# Antibody substitutions against an Actinomycetes Hsp90 ATPase activator homologue

The target is the Activator of Hsp90 ATPase homologue 1/2-like C-terminal domain-containing protein from Actinomycetes.

Target (residues unprefixed): MNDNELVYRRVLRAPRERVWRCLTEPAELAQFWGPAGMDTPIEGIVVELHPGGRFETLMVGEHGSYRMVATFTEVVAPERLAWLEPATGMHTTSTLTDLGDDGTAVVIRQRNVPETMLVPEARAGFLTSLDRLEQHLAHLEEVDRT

Starting antibody Fv (heavy H: and light L:, each numbered sequentially): VH: EVQLQQSGAELVKPGASVKLSCTASGFDFDDYEIHWVKQRPEQGLEWIGRIFPGFGIIKYDPKFQGKATITADTSSNTAYLQLSSLTSEDTAVYYCARLSQTYYWGQGTTLTVSS VL: DIVLTQSQKFMSTSVGDRVSVTCKASQNVRNALAWYQQKPGQSPKALIYSGSTRQSGVPDRFTGSGSGTDFTLTISNVQSEDLAEYFCQQSFSARLTFGGGTKLEIK

All structures and binding effects here are computed predictions, not measurements.

## 1. H:Tyr32Leu/H:Ser100Asn

Problem: H:Tyr32 in CDR-H1 hydrogen-bonds to Arg80, and H:Ser100 in CDR-H3 grazes Glu79. Does H:Tyr32Leu/H:Ser100Asn improve predicted binding?

Solution: No, it worsens it. The antibody shifts, leucine finds no lasting partner, and asparagine hydrogen-bonds with Arg16 and Asp98. Neither substitution can be blamed individually.

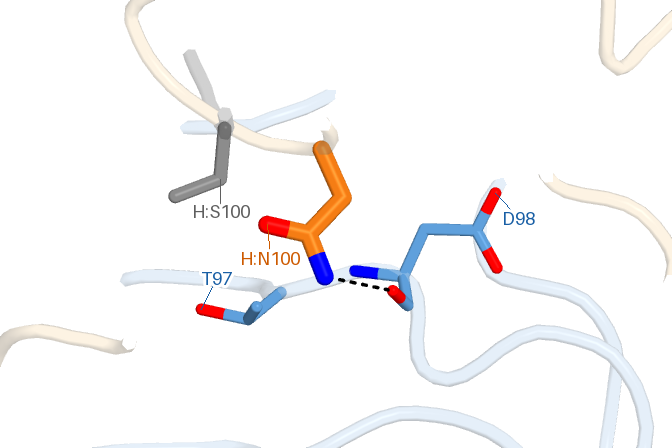
H:Ser100Asn near Thr97 and Asp98, old binder overlaid on the new pose, with the old side chain gray, the new orange and target residues blue. Here and below, any dashes link polar atoms that lie close in one sampled model; the text follows the consensus of the predictions, so the two can differ.

## 2. L:Tyr49Asp

Problem: Framework residue L:Tyr49 has no lasting target contact. Following L:Tyr49Asp, how does the binder compare with the parent sequence?

Solution: It is predicted to bind comparably. Aspartate also stays clear of the target, which probably explains why. The parent sequence stays.

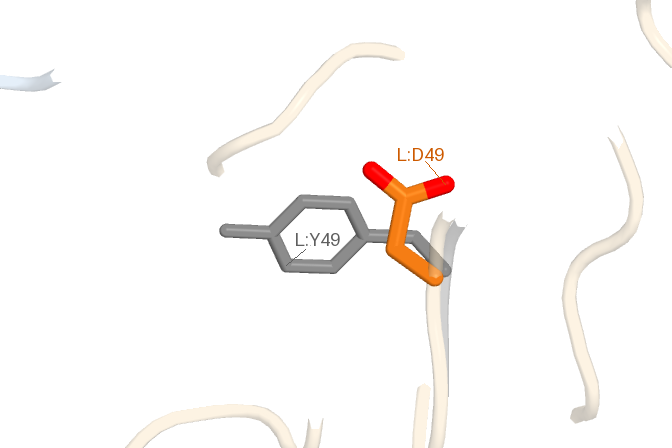
L:Tyr49Asp, old binder overlaid on the new pose, with no target residue nearby.

## 3. H:Asp28Ile/H:Ser100Asn

Problem: H:Asp28 in CDR-H1 forms salt bridges with Arg109 and Arg111 but lies near the like-charged Glu5, while H:Ser100 skims Glu79. How would binding shift with H:Asp28Ile/H:Ser100Asn?

Solution: It is predicted to strengthen, and this becomes the parent sequence. Isoleucine rests against Arg109 and asparagine against Thr97, while H:Arg50 and H:Lys59 gain salt bridges to Asp102. Relief of repulsion may help, though neither substitution is tested alone. The H:Tyr32 bond to Arg80 disappears here too, so it seems dispensable.

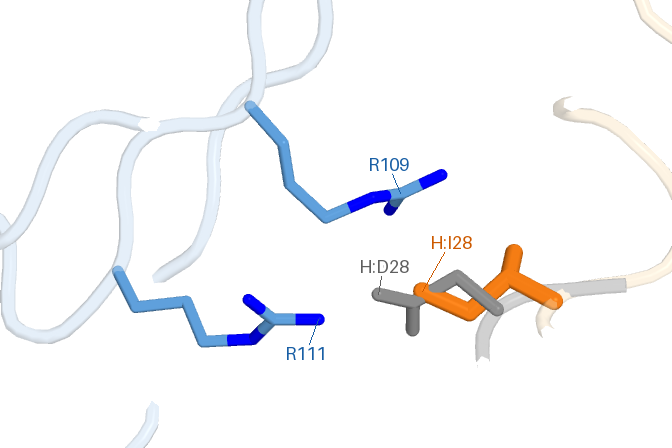
H:Asp28Ile beside Arg109 and Arg111.

## 4. H:Phe55Tyr

Problem: H:Phe55 in CDR-H2 lies against the strand residues Arg9, Arg10, Val11, Ala105 and Val107. Does H:Phe55Tyr give the target a stronger partner?

Solution: No, a far weaker one is predicted, with no reliable binding arrangement. This largely nonpolar patch may have neither room nor a partner for the added hydroxyl.

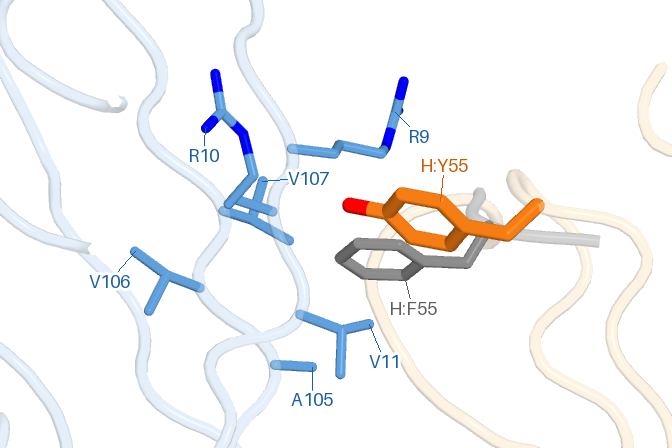
H:Phe55Tyr overlaid on the earlier pose, near Arg9, Val11, Ala105 and Val107.

## 5. H:Phe52Tyr/H:Lys59Ser

Problem: In CDR-H2, H:Phe52 touches Thr97 and Ala105, and H:Lys59 pairs with Asp102. Does H:Phe52Tyr/H:Lys59Ser make a better binder?

Solution: No, the prediction is much worse. Tyrosine keeps the ring's contacts, reaches Leu99 and hydrogen-bonds to Thr97, but serine loses Asp102. The missing salt bridge or a partly buried hydroxyl could be responsible.

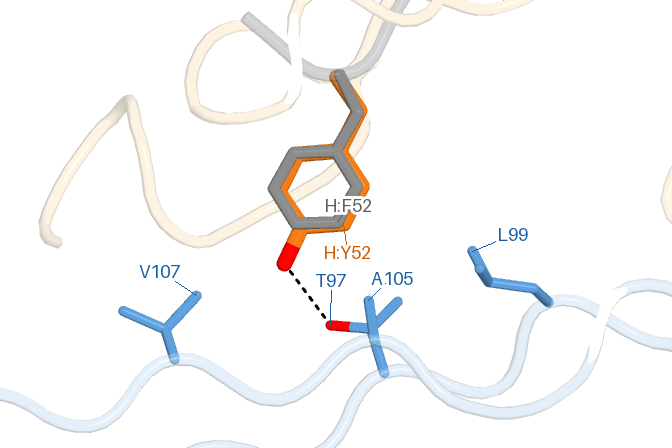
H:Phe52Tyr among Thr97, Leu99, Ala105 and Val107.

## 6. H:Arg50Gln/H:Phe52Met

Problem: H:Arg50, also in CDR-H2, pairs with Asp102, while H:Phe52 covers Thr97 and Ala105. After H:Arg50Gln/H:Phe52Met, how does binding compare with the parent sequence?

Solution: It is predicted to be far weaker. Methionine retains the ring's partners, but neutral glutamine gives up Asp102 and only brushes Leu99. Lost charge pairing is a plausible cause, though losing the ring may also count.

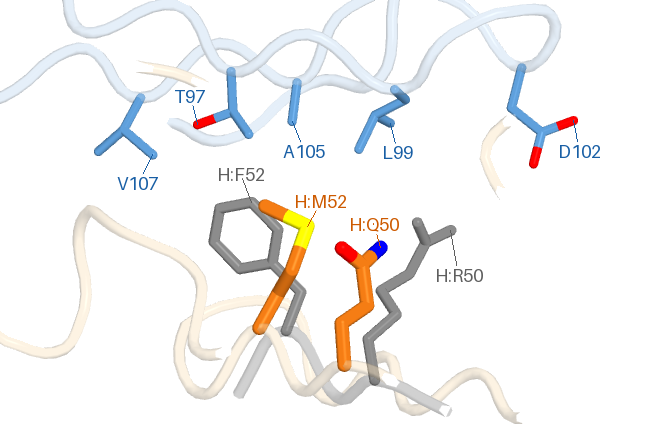
H:Arg50Gln/H:Phe52Met near Thr97, Leu99, Asp102 and Ala105.

## 7. H:Thr102Pro

Problem: H:Thr102 in CDR-H3 makes no persistent target contact. What would H:Thr102Pro do to binding?

Solution: It is expected to strengthen it, and the substitution joins the parent sequence. Proline also stays off the target, but neighbouring H:Gln101 settles against Val76 and H:Arg50 hydrogen-bonds to the Leu99 backbone, while some other contacts fade. Proline restricts backbone motion, so it may favor a suitable loop shape.

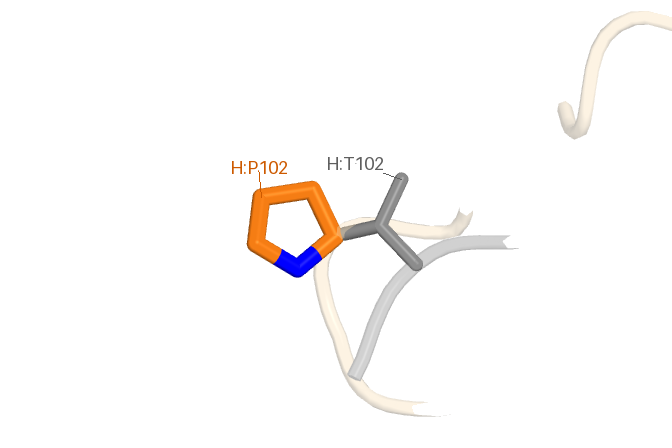
H:Thr102Pro, with no target residue close enough to draw.

## 8. H:Glu33Tyr

Problem: H:Glu33 in CDR-H1 leans against Thr97. Would H:Glu33Tyr offer the target a stronger partner than the parent sequence?

Solution: No, a much weaker one is predicted, and no dependable pose emerges. A rigid aromatic ring is probably too bulky beside this strand.

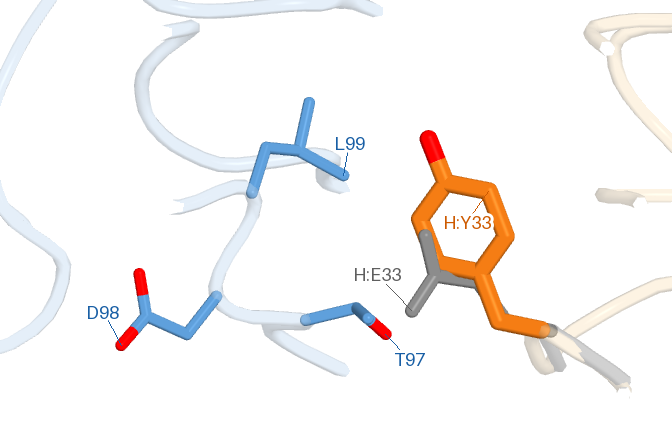
H:Glu33Tyr near Thr97, Asp98 and Leu99.

## 9. H:Phe55Trp/L:Ser91Leu

Problem: H:Phe55 occupies the patch around Val11 and Val107, and L:Ser91 in CDR-L3 lightly touches Asp98 and Gly100. Does H:Phe55Trp/L:Ser91Leu improve the binder?

Solution: No, predicted binding is far worse, and the antibody cannot be placed reliably. Both side chains grow, so either could crowd the interface.

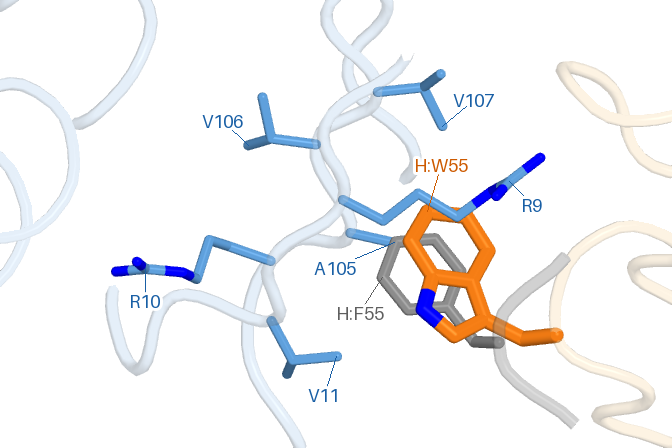
H:Phe55Trp near Arg9, Val11, Ala105 and Val107.

## 10. H:Ile28Val

Problem: H:Ile28 rests against Arg109. Following H:Ile28Val, how does the binder compare with the parent sequence?

Solution: It is expected to bind about equally, and isoleucine is kept. Valine preserves the Arg109 contact, suggesting that either branched nonpolar side chain can meet the arginine's hydrocarbon stem.

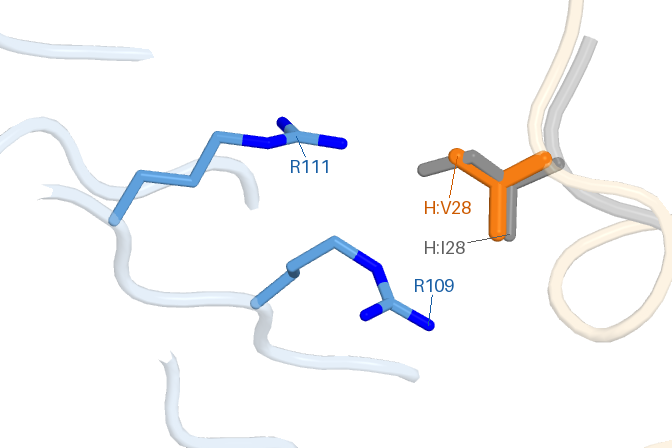
H:Ile28Val beside Arg109 and Arg111.

## 11. H:Phe55Trp/H:Gln101Arg

Problem: H:Phe55 covers the Val11 patch, while H:Gln101 touches Val76 and Glu79 and makes backbone hydrogen bonds with Glu79 and Arg80. How would binding shift with H:Phe55Trp/H:Gln101Arg?

Solution: It is predicted to weaken sharply, leaving no trustworthy pose. Tryptophan, shared with step 9, may be too large, but arginine could also be repelled by Arg80.

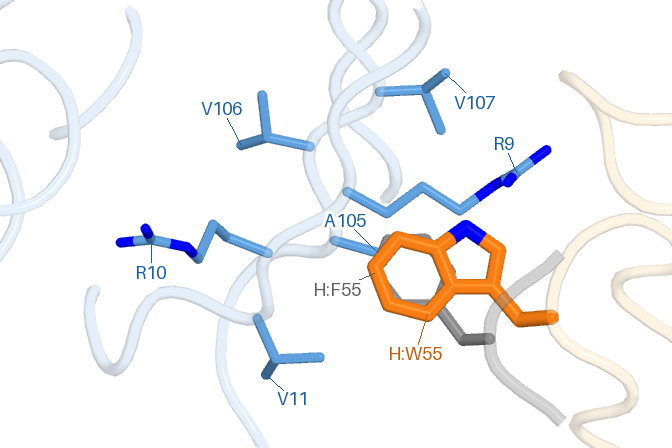
H:Phe55Trp against Arg9, Arg10, Val11 and Val107.

## 12. H:Arg50Val

Problem: H:Arg50 lies along Leu99, hydrogen-bonds to its backbone and pairs with Asp102. Does H:Arg50Val give the target a stronger partner?

Solution: No, the modelled partner is far weaker. Short, uncharged valine loses these contacts, and L:Ala94 lets go of Asp101 and Asp102. This single substitution suggests that arginine's reach and charge matter.

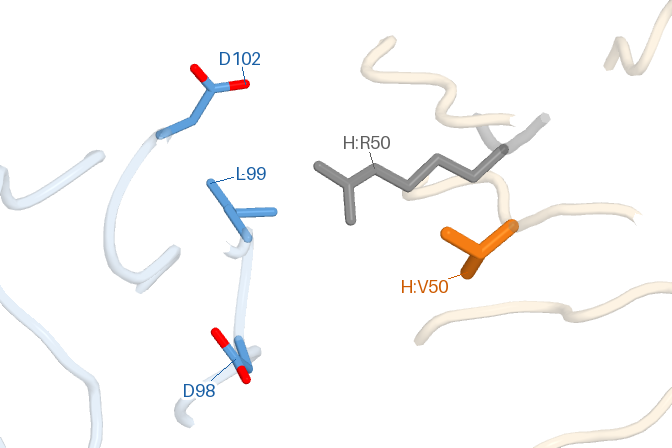
H:Arg50Val near Asp98, Leu99 and Asp102.

## 13. H:Asp31Asn

Problem: H:Asp31 in CDR-H1 touches Val107 and forms a salt bridge with Arg109. Does H:Asp31Asn make a better binder?

Solution: No, a much worse one is predicted, with no convincing pose. Asparagine is nearly the same size but neutral, so the negative charge beside Arg109 appears important.

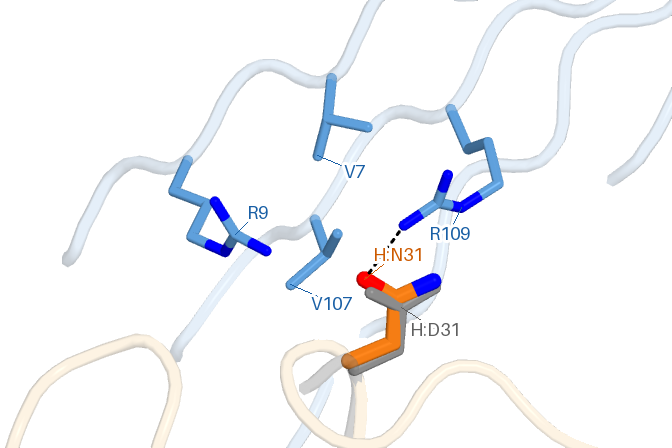
H:Asp31Asn near Val7, Arg9, Val107 and Arg109.

## 14. H:Glu33Ala

Problem: H:Glu33 contacts Thr97 without a salt bridge to the target. After H:Glu33Ala, how does binding compare with the parent sequence?

Solution: It is predicted to be better, and alanine is carried forward. It only grazes Thr97, while H:Tyr32 regains its bond to Arg80 and H:Asn100 meets Glu79. Together with step 8, this suggests a tight spot that prefers a small residue; avoiding a buried charge may also help.

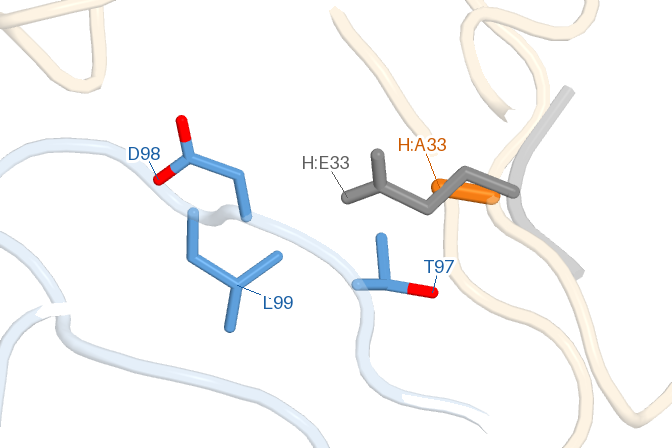
H:Glu33Ala near Thr97, Asp98 and Leu99.

## 15. H:Arg50Asp

Problem: H:Arg50 still touches Leu99 and pairs with Asp102. How would binding shift with H:Arg50Asp?

Solution: It is expected to weaken. Aspartate holds no lasting target contact and, like glutamine and valine, cannot pair with Asp102. The contacts do not explain why reversing the charge costs less than valine does, although the parent sequences differ.

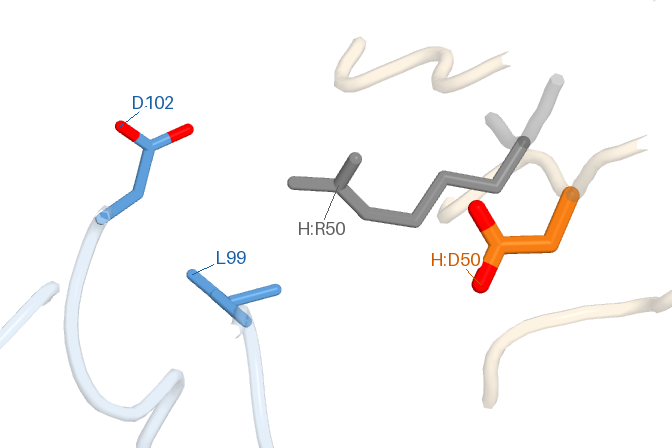
H:Arg50Asp near Leu99 and Asp102.

## 16. H:Phe55Ser/H:Lys59Leu

Problem: H:Phe55 covers the Val11 patch, and H:Lys59 pairs with Asp102. Would H:Phe55Ser/H:Lys59Leu give the target a stronger partner?

Solution: No, a far weaker one is predicted. Serine merely brushes Arg9, leucine leaves the target, and H:Arg50 also loses its salt bridge. Both the uncovered patch and the unpaired Asp102 probably contribute.

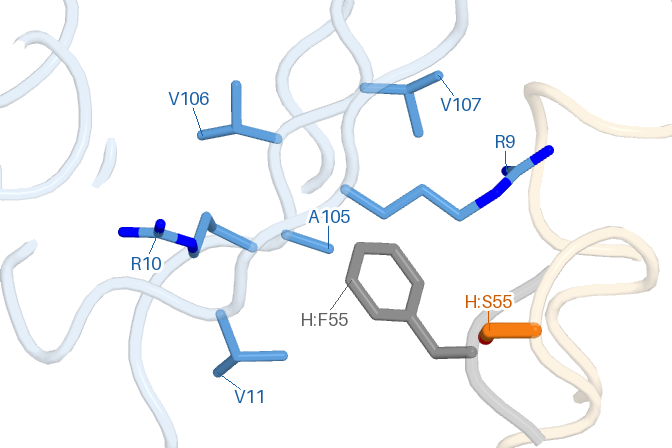
H:Phe55Ser near Arg9, Val11, Ala105 and Val107.

## What the target wants

The best design comes from step 14 and carries H:Asp28Ile/H:Glu33Ala/H:Ser100Asn/H:Thr102Pro. It is predicted to bind far better than the start, with a confidently modelled interface.

Final sequence: VH: EVQLQQSGAELVKPGASVKLSCTASGFIFDDYAIHWVKQRPEQGLEWIGRIFPGFGIIKYDPKFQGKATITADTSSNTAYLQLSSLTSEDTAVYYCARLNQPYYWGQGTTLTVSS VL: DIVLTQSQKFMSTSVGDRVSVTCKASQNVRNALAWYQQKPGQSPKALIYSGSTRQSGVPDRFTGSGSGTDFTLTISNVQSEDLAEYFCQQSFSARLTFGGGTKLEIK

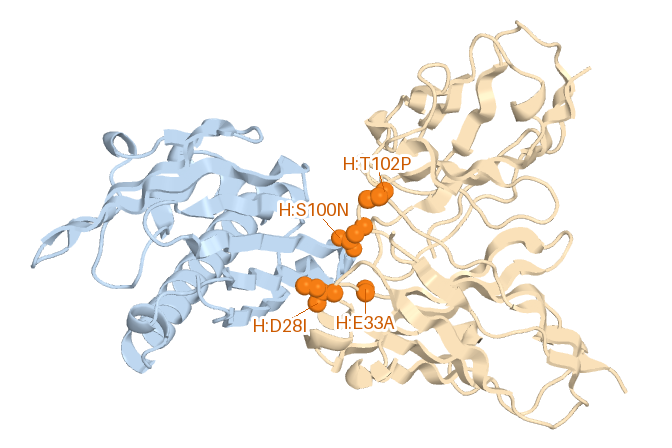
The final complex, with the target pale blue, the binder pale orange and substituted side chains as orange spheres.

The predictions favor phenylalanine at H:55 over the Val11, Ala105 and Val107 patch, with H:Phe52 alongside at Thr97. They favor matched charges on either side: H:Asp31 for Arg109, and H:Arg50 and H:Lys59 for Asp102, though H:Phe52 and H:Lys59 are never changed alone.

Isoleucine or valine suits H:28, alanine suits H:33, and proline suits H:102 despite not touching the target. Polar H:Asn100 and H:Gln101 meet Glu79 and hydrogen-bond to the target's backbone. The light chain adds hydrogen bonds from L:Asn31 to Glu17 and from the L:Phe92 and L:Ala94 backbones to Asp101.

The predictions argue against bulk at H:33, neutralizing H:Asp31, removing the positive charges facing Asp102, and replacing H:Phe55, even with tyrosine.